# Reading an Acidic Groove: A Case Study in Helical Binder Design

The target is a bacterial haloacid dehalogenase, a member of a large family of hydrolases that work through a catalytic aspartate. The sequence shown may be one domain of it.

Target sequence: MQVVIFDFYGVIYNPLTSQPTAGLREFVELLNAQAVHCGVASSTQSSTIETFLQEHGLDSYFPVVIGSDKVTRIKPDPECYRAVAKAYTVQPADCIVIDDSLDAVAEAKQAGFETVFFGNDLDSFEKIATLLKL

The binder is a minibinder of 94 residues, largely helical.

Starting binder sequence: NDDDEDDSPNGREIRRLRRILRILAKQFKAVMEGLDRIETILKKQLRGSSDDEEREEIRALIRITRKLKLFFHALFAPIFRLILRRIKELKEAL

Here is the predicted structure of the unmutated complex.
């Protein structure tokens, strides 16, 4: 595992509170301690994502942000995930996609990414960290 | 989450309200991402336009799209707060 690729709305951004999802900062800190890179792949504009990350002091953890403005095809097309992988010079198989949309997760898996569906039994970053043995 | 195993009337209502929150959060995500998609398309059209009048029309549509994003944010936020407050009240009554 070399790269973790995060969705924005529903993963980084909690719609219920308009704040970062609880546990996100701790999770990305664990990833950085393991030399695992983080990126964002979203159908949201990059400027929206970057502004939110800056406002919450999270921007240094996400140097690669691929929003809707950086791709020709939005989700569930896997182009945005591939763009993050390309930016880090890794293959899809070296990445884990965390996304709360079932069709996006399915298409990412078809494109060769490892995937985590954010929801149901894996609805917190603490649970995902346990799954990934972090 | 933490009340998913409670089978009392309050526990059942908490689970129902959490399902509603999940549905509404998905609808919010779809609306916001859809408006961002429209804005992305408009920004691409703007970059490809050399006609001043066409460019100004595209800029006006971008401004409307941004206003719609603000509107839906303001619409959903109090609904989330009301449901979260009700869940808190039911948990405290357990």
């Amino acid at each position: 595992m070399q790269v973790v690729i995060f969705d924005f709305y529903g993963v980084i951004y909690n719609p219920l509170t308009s704040q970062p999802t609880a546990g996100l900062r701790e999770f990305v800190e664990l990833l950085n301690a393991q030399a695992v890179h983080c990126g964002v792949a979203s159908s949201t504009q990059s400027s929206t994502i970057e502004t939110f990350l800056q406002e919450h002091g999270l921007d240094s953890y996400f140097p690669v942000v691929i929003g809707s403005d950086k791709v020709t095809r939005i989700k569930p097309d896997p182009e945005c995930y591939r763009a993050v992988a390309k930016a880090y010079t890794v293959q899809p198989a070296d990445c884990i996609v965390i996304d709360d949309s079932l069709d996006a997760v399915a298409e990412a898996k078809q494109a060769g990414f490892e995937t985590v569906f954010f929801g149901n039994d894996l609805d917190s970053f603490e649970k995902i960290a346990t799954l990934l043995k972090l | 989450n933490d009340d998913d195993e409670d089978d009392s009337p309050n526990g059942r209502e908490i689970r129902r309200l959490r399902r509603i929150l999940r549905i509404l959060a998905k609808q919010f995500k779809a609306v916001m991402e859809g408006l961002d998609r429209i804005e992305t398309i408009l920004k691409k059209q703007l970059r490809g336009s050399s006609d001043d009048e066409e460019r100004e029309e595209i800029r006006a549509l971008i401004r409307i799209t941004r206003k719609l994003k603000l509107f839906f944010h303001a619409l959903f936020a109090p609904i989330f707060r009301l449901i979260l407050r009700r869940i808190k009240e039911l948990k405290e009554a357990l």

Every structure and every binding outcome here comes from a structure prediction model; nothing has been measured at the bench.

The site mixes three kinds of surface. Target residues Y9, Y13, P15 and L16 offer greasy and aromatic contact. Target D7, D69, D99, D100 and D123 bring negative charge. Target S42, S43, T44, Q45 and S68 form a polar stretch. The binder meets them mostly through helix 1. Its L21, A25 and F28 lie toward P15, L16 and the tyrosines, its K26 and K29 pair with target acids, and its D36, E39, T40 and K43 face the polar stretch. From helix 2, binder F80 and L84 add greasy contact at L16, and H73 hydrogen-bonds to Y13 and S18.

Each round places one or more swaps in the reference, meaning the best design so far. A swap set is carried forward only if it is predicted to beat that reference.

## Round 1: L21I + F80L

Both binder residues serve the greasy patch. L21, on helix 1, rests against target L16; F80, on helix 2, covers P15 and L16. The swaps keep both positions hydrophobic but change their shapes.

L21I + F80L, when placed in the reference, shifts predicted binding sharply in the unfavorable direction. The starting design remains the reference. The model settles on no reliable placement, so the new contacts cannot be read. One inference is that a leucine at 80 misses the flat aromatic ring.

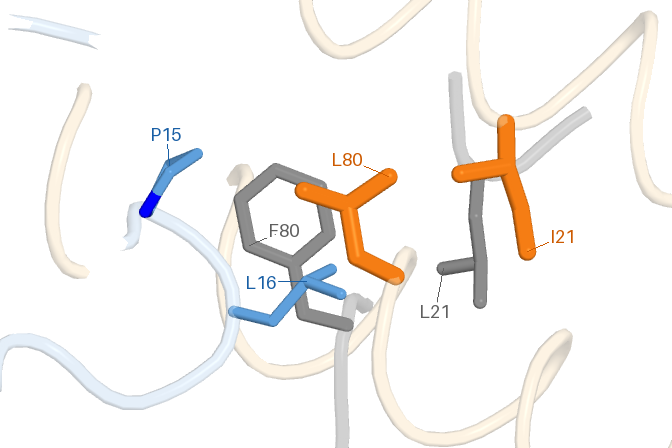
Close-up of L21I and F80L near target P15 and L16, with old side chains in gray, new ones in orange and target residues in blue. Throughout, dashed lines are the polar contacts of just the one model drawn; the discussion ignores those that don't recur across predictions.

## Round 2: K29R + K69R

Binder K29, in helix 1, forms salt bridges with target D7 and D100, hydrogen-bonds to the backbone of Y9, and lies against Y9 and D100. K69, in helix 2, only grazes Q45 and T48. Both swaps preserve positive charge.

Entry for K29R + K69R: relative to the reference, predicted binding deteriorates markedly, and the reference stands. No dependable pose emerges. Since charge is kept, the larger arginine head group may be what fits poorly, though the two swaps are not separated.

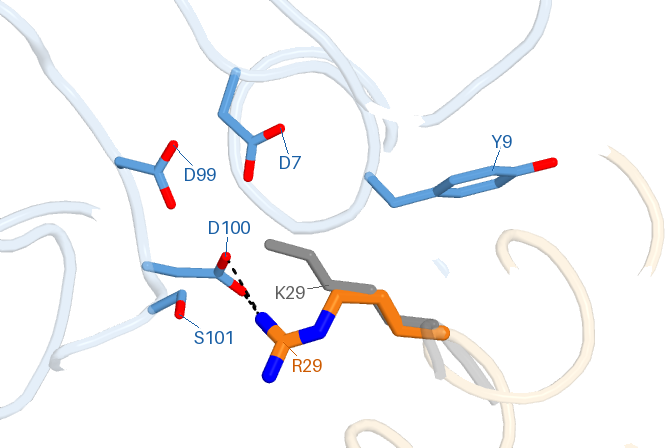
Close-up of K29R beside target D7, Y9, D99, D100 and S101.

## Round 3: D36S + E39M

These helix 1 residues face the polar stretch. Binder D36 touches T44 and Q45 and hydrogen-bonds to Q45, both side chain and backbone. E39 also contacts and hydrogen-bonds to Q45. The swaps remove two negative charges.

The effect of D36S + E39M on predicted binding is favorable, and the pair is carried into the reference. S36 keeps contact with T44 only, M39 lies against Q45, and the hydrogen bond from binder K43 to Q45 disappears. The gain comes despite fewer hydrogen bonds; less negative charge facing an acidic target may contribute.

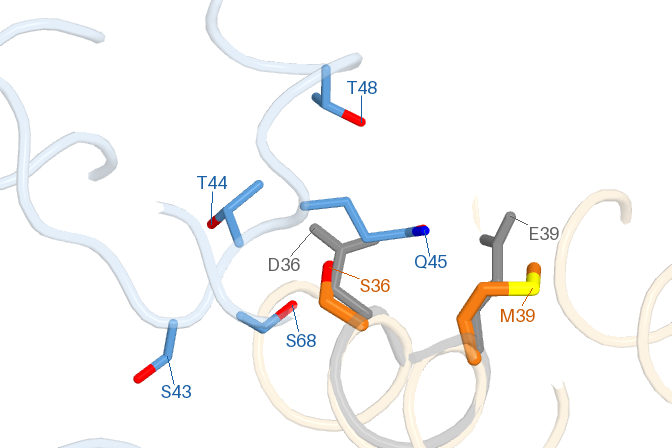
Close-up of D36S and E39M around target S43, T44, Q45, T48 and S68.

## Round 4: S36T + K43H

S36 now touches target T44, while K43, further along helix 1, makes marginal contact with Q45. Threonine adds one methyl group to serine; histidine replaces a long, charged chain with a ring.

The S36T + K43H substitution strongly reduces predicted affinity for the target, so the reference is unchanged. The modelled pose is unreliable, and the contacts do not show which swap matters.

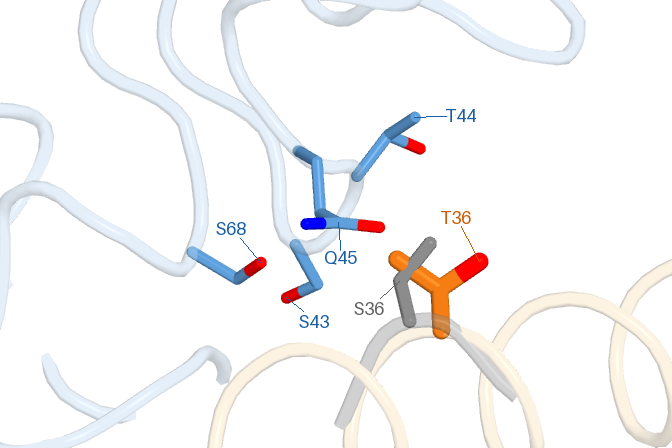
Close-up of S36T, laid onto the earlier design's pose, near target S43, T44, Q45 and S68.

## Round 5: K29R + F80Y

Binder K29 returns, now with a hydrogen bond to target S101 as well as its links to D7, Y9 and D100. F80 still covers P15 and L16. Arginine keeps the charge at 29, and tyrosine keeps the ring at 80 while adding a hydroxyl.

In this run, K29R + F80Y appears to compromise modelled binding badly. The reference holds. No trustworthy placement is available. The added polar group may sit badly against a greasy patch, but K29R is equally open to suspicion.

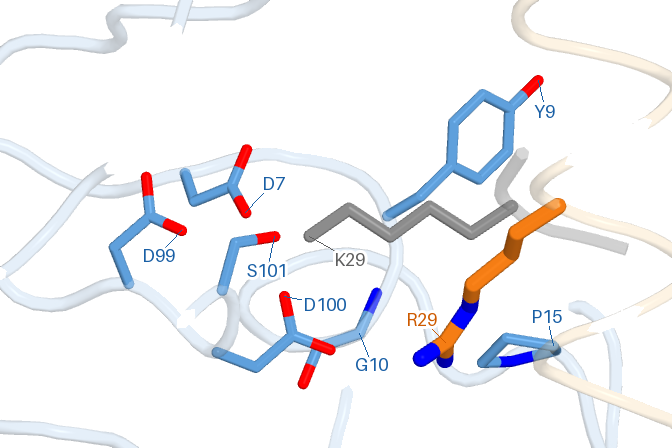
Close-up of K29R, laid onto the earlier design's pose, among target D7, Y9, G10, P15, D99, D100 and S101.

## Round 6: A25I + K29A + S36T + F80H

Four positions change together. On helix 1, binder A25 touches target P15, K29 bridges D7 and D100, and S36 meets T44. On helix 2, F80 covers P15 and L16.

The outcome of A25I + K29A + S36T + F80H is a large loss of predicted binding to the target, and the set is dropped. The model gives no firm pose. Alanine at 29 removes the positive charge facing two target acids, a plausible contributor among four.

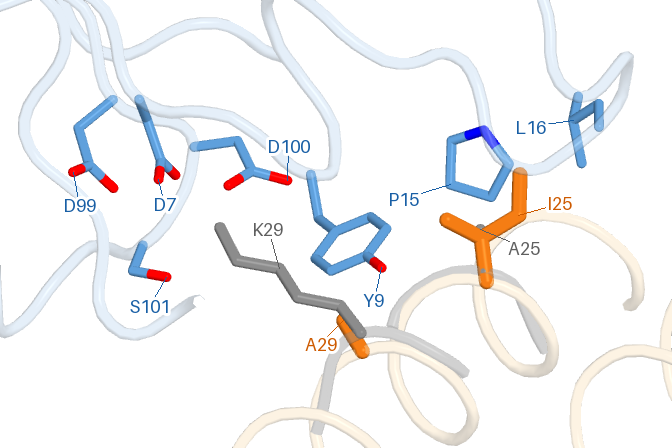
Close-up of A25I and K29A, laid onto the earlier design's pose, near target D7, Y9, P15, L16, D99, D100 and S101.

## Round 7: L21F + T40N

Binder L21 rests on target L16, and T40, two turns or more further along helix 1, hydrogen-bonds to S68. The first swap enlarges a greasy side chain; the second exchanges one polar group for another.

L21F + T40N, when placed in the reference, is predicted to shift binding strongly against the design. The reference stays as it is. With no settled pose, the contacts explain little; phenylalanine may simply be too bulky at 21.

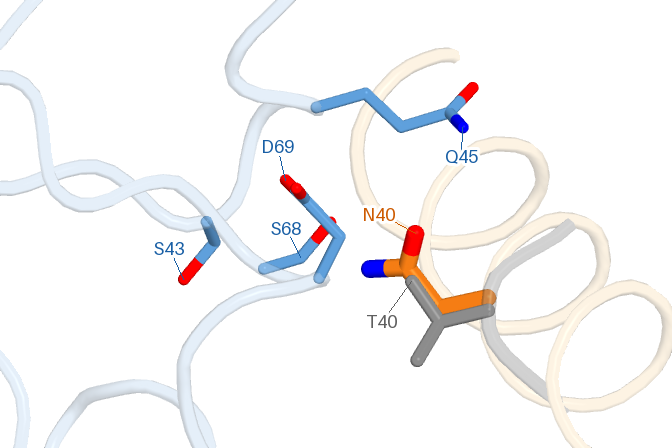
Close-up of T40N, laid onto the earlier design's pose, near target S43, Q45, S68 and D69.

## Round 8: A25F + E33K

A25 is a small helix 1 residue against target P15. E33, on the same helix, touches S43 and sits close to D7, an unfavorable pairing of like charges that lysine would reverse.

Entry for A25F + E33K: relative to the reference, predicted binding deteriorates by a wide margin. Neither swap is kept. The pose is not reliable. A large ring at 25 may crowd P15; nothing in the contacts shows why the charge reversal brings no rescue.

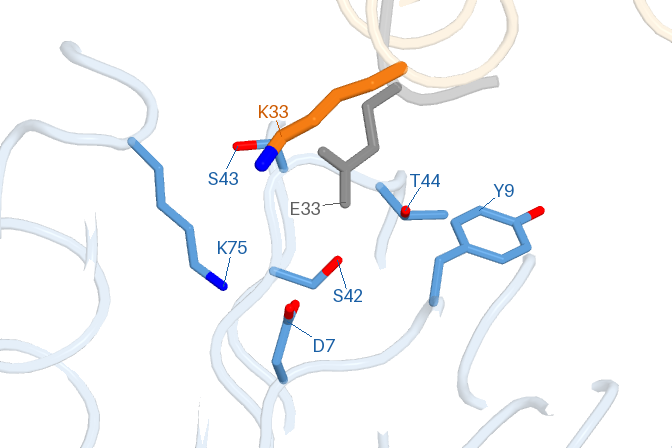
Close-up of E33K, laid onto the earlier design's pose, around target D7, Y9, S42, S43, T44 and K75.

## Round 9: K44R + E56R + K69Q

These swaps lie at the margins. Binder K44, in helix 1, and E56, in helix 2, make no steady target contact. K69, in helix 2, hydrogen-bonds to target T48.

The effect of K44R + E56R + K69Q on predicted binding is favorable, and all three join the reference. R44 now hydrogen-bonds to the backbone of target V71, R56 still touches nothing consistently, and Q69 gives up T48 for slight contact with Q45. The new R44 bond may help, but the swaps are not isolated.

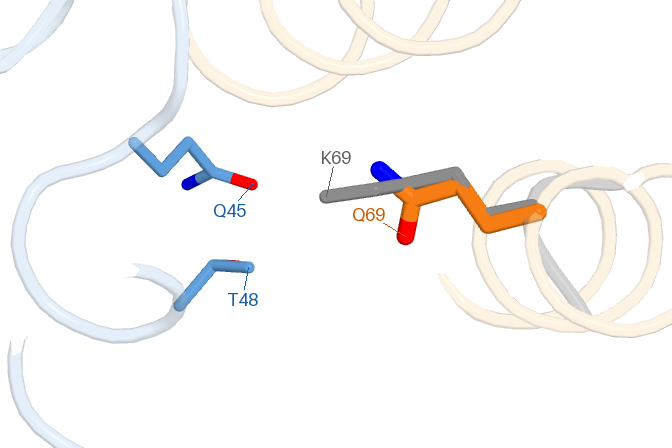
Close-up of K69Q near target Q45 and T48.

## Round 10: L21Y + R44M

Binder L21 sits against target L16, and R44 holds its bond to the V71 backbone. Tyrosine brings a larger ring with a hydroxyl; methionine is uncharged and greasy.

The L21Y + R44M substitution is predicted to reduce affinity for the target greatly, leaving the reference in place. Y21 still touches L16, but M44 has no steady contact, and binder K26 loses its salt bridge with D100. Methionine cannot replace arginine's hydrogen bond, which may account for part of the loss.

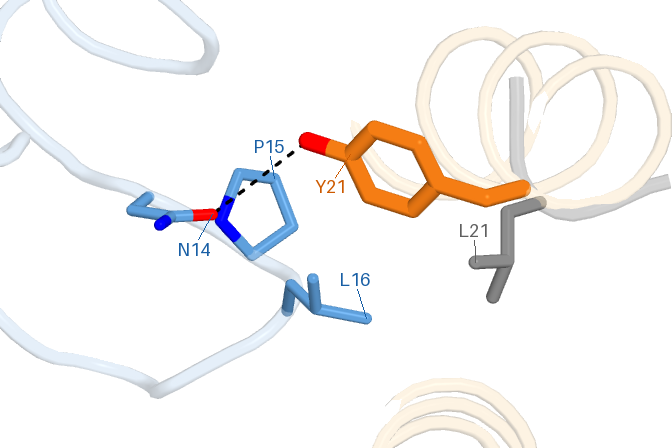
Close-up of L21Y beside target N14, P15 and L16.

## Round 11: E5V + Q27L + T40D + K43Q

Binder E5, in a loop, and Q27, in helix 1, have no steady target contact. T40 hydrogen-bonds to target S68 and touches D69, while K43 barely reaches Q45.

In this run, E5V + Q27L + T40D + K43Q appears to boost modelled binding, and the four swaps enter the reference. D40 hydrogen-bonds to Q45 and S68, although it also lies near the like charge of D69. Q43 gains a hydrogen bond to Q45. Elsewhere, the backbone of binder N1 bonds to D123, and E33 loses contact with Y9. The added polar contacts offer a likely but unseparated reason.

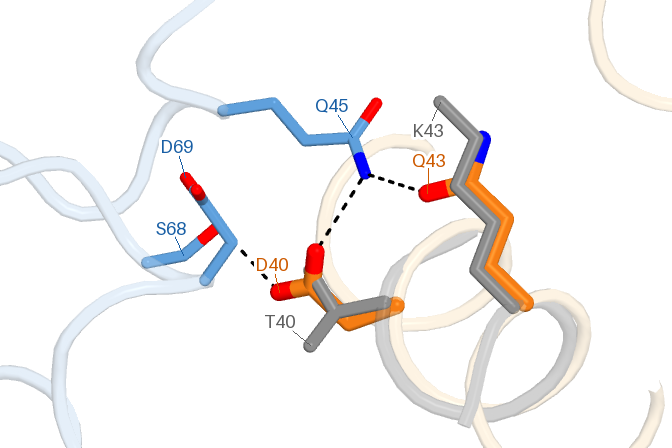
Close-up of T40D and K43Q near target Q45, S68 and D69.

## Round 12: N1D + S36D + H73A

Binder N1, in the starting loop, hydrogen-bonds to target D123 through both backbone and side chain. S36 touches T44, and H73, in helix 2, lies against Y13.

The outcome of N1D + S36D + H73A is a large predicted loss of binding to the target, and the reference persists. D36 regains Q45, including a hydrogen bond to its backbone, and E33 again touches Y9. Against that, A73 loses Y13, and D1 places a negative charge near D123. That repulsion is a reasonable suspect.

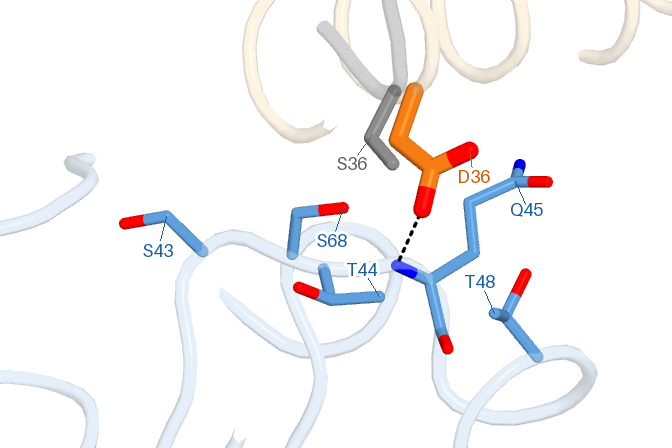
Close-up of S36D near target S43, T44, Q45, T48 and S68.

## Round 13: F28A + D40N + F80Y

Binder F28, in helix 1, covers target Y9 and P15, and F80 covers P15 and L16 from helix 2. D40 hydrogen-bonds to Q45 and S68 beside D69.

F28A + D40N + F80Y, when placed in the reference, shifts predicted binding far in the unfavorable direction. None of the three is kept. No clear pose results. Alanine removes an aromatic ring from the greasy patch, a probable cost, though the other swaps may share it.

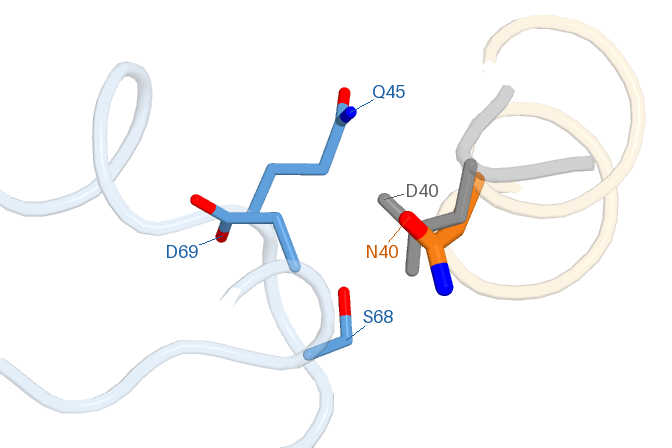
Close-up of D40N near target Q45, S68 and D69.

## Round 14: L21F + S36T

Both swaps have appeared before, in other company. L21 rests on target L16, and S36 touches T44.

Entry for L21F + S36T: relative to the reference, predicted binding deteriorates heavily, so the reference does not move. The model offers no stable placement. Extra bulk is common to both swaps and may be the difficulty, but they are not tested apart.

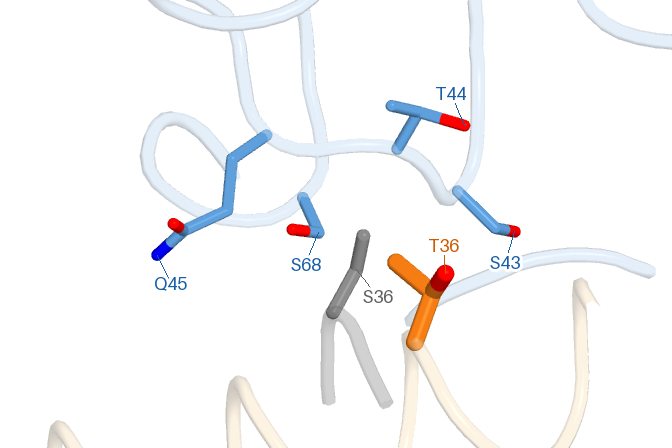
Close-up of S36T near target S43, T44, Q45 and S68.

## Round 15: F28N + K29Q + E33R + D40E

Four helix 1 positions change. Binder F28 covers target Y9 and P15; K29 bridges D7 and D100 and hydrogen-bonds to S101 and the Y9 backbone; E33 touches S43 near D7; D40 bonds to Q45 and S68.

The effect of F28N + K29Q + E33R + D40E on predicted binding is severely detrimental, and the reference remains. There is no dependable pose to examine. Glutamine cannot form K29's salt bridges, one likely cost among several possibilities.

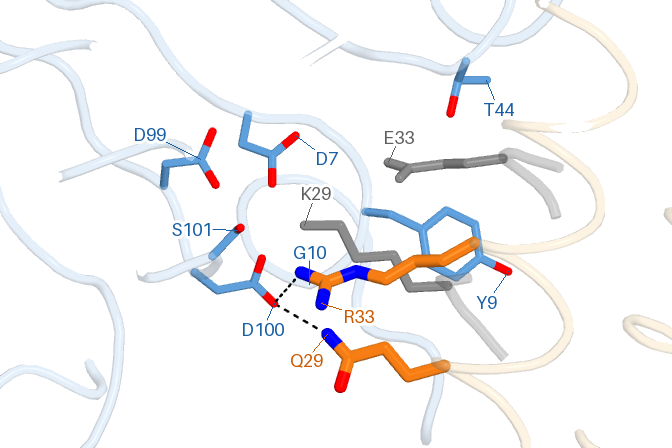
Close-up of K29Q and E33R around target D7, Y9, G10, T44, D99, D100 and S101.

## Round 16: A60K + A74K

Binder A60 and A74 both lie in helix 2, and neither has steady contact with the target. The swaps add two positive charges.

The A60K + A74K substitution is about neutral with respect to predicted affinity for the target, and the reference is retained. Both lysines also lack steady target contact, which fits the small effect.

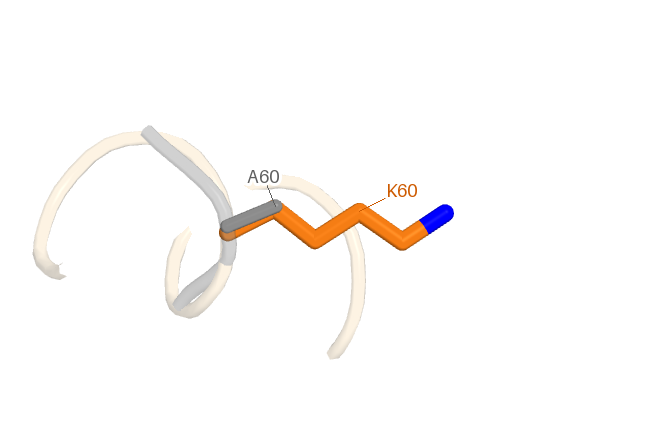
Close-up of A60K, with no target residue close enough to be drawn.

## Round 17: S36T + F80M

Binder S36 touches target T44 from helix 1, and F80 covers P15 and L16 from helix 2. Methionine is greasy and flexible but has no ring.

In this run, S36T + F80M appears to compromise modelled binding severely. The reference is kept. The pose is again uncertain. Losing the aromatic ring at 80 may matter, with S36T as a second candidate.

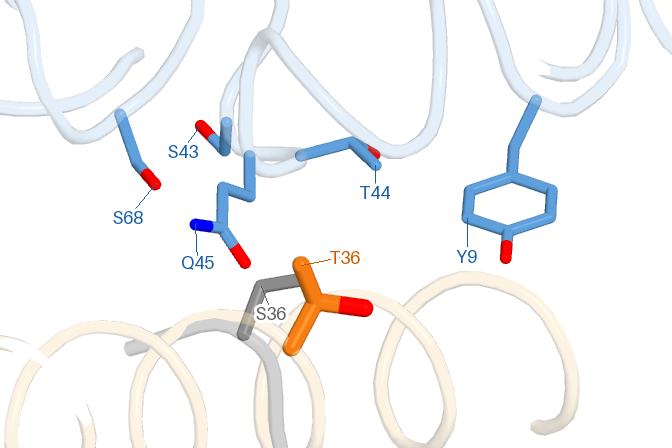
Close-up of S36T near target Y9, S43, T44, Q45 and S68.

## Round 18: K29N + S36H

Binder K29 holds its salt bridges to target D7 and D100, and S36 its contact with T44. Asparagine is shorter and uncharged; histidine is much larger than serine.

The outcome of K29N + S36H is a large loss of predicted binding to the target, and the swaps are set aside. No firm placement is found. The missing positive charge at 29 is a plausible cause, not an isolated one.

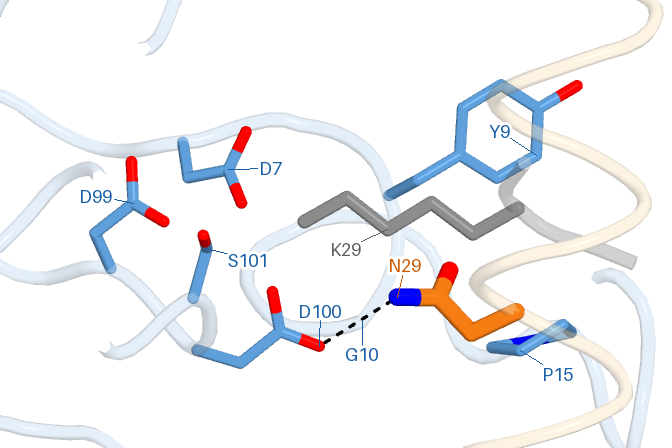
Close-up of K29N near target D7, Y9, G10, P15, D99, D100 and S101.

## The Best Design

The best design is the reference set in round 11. It combines D36S + E39M, K44R + E56R + K69Q, and E5V + Q27L + T40D + K43Q, and it is predicted to bind far better than the start, with a confidently modelled interface.

Final binder sequence: NDDDVDDSPNGREIRRLRRILRILAKLFKAVMEGLSRIMDILQRQLRGSSDDEERREIRALIRITRKLQLFFHALFAPIFRLILRRIKELKEAL

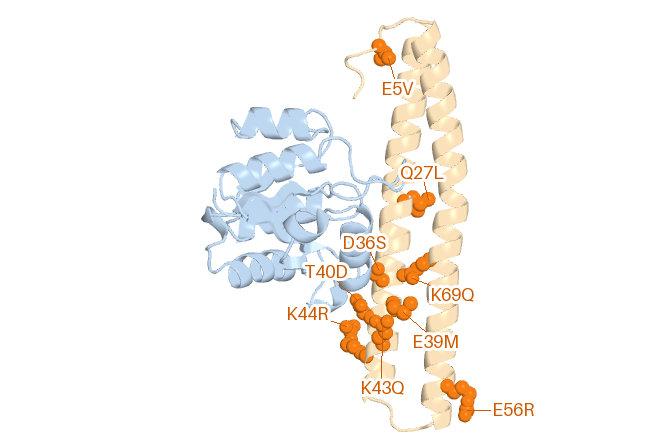
The whole final complex, with the target in pale blue, the binder in pale orange, and side chains that differ from the start as orange spheres.

## What This Target Wants from a Binder

The predictions favor a greasy cluster facing target Y9, P15 and L16. Leucine at binder 21 and phenylalanine at 28 and 80 outlast every alternative tried, and small alanine at 25 outlasts isoleucine and phenylalanine. All those alternatives arrive with other swaps, so the cost of each remains uncertain.

Lysine at binder 29 appears central. It faces D7 and D100, and arginine, alanine, glutamine and asparagine all fall in sets with large predicted losses. Positive charge seems useful but not sufficient. Binder K26, which pairs with D100, is never swapped, so its importance is untested.

Along the polar stretch, the predictions favor serine at 36, methionine at 39, aspartate at 40 and glutamine at 43. Threonine, aspartate and histidine at 36 all accompany losses after serine is in place. At 40, asparagine and glutamate do too. The preference for aspartate there, despite nearby D69, warns against judging by charge alone. So does binder E33: it sits near D7, yet sets that reverse its charge do poorly.

At the edges, arginine at 44 can reach the V71 backbone, and asparagine at 1 can engage D123, where another acid is best avoided. Positions without target contact, such as 60 and 74, seem tolerant of lysine. The safest course is to preserve the greasy cluster and K29, adjust the polar rim, and test swaps singly wherever the cause is still shared.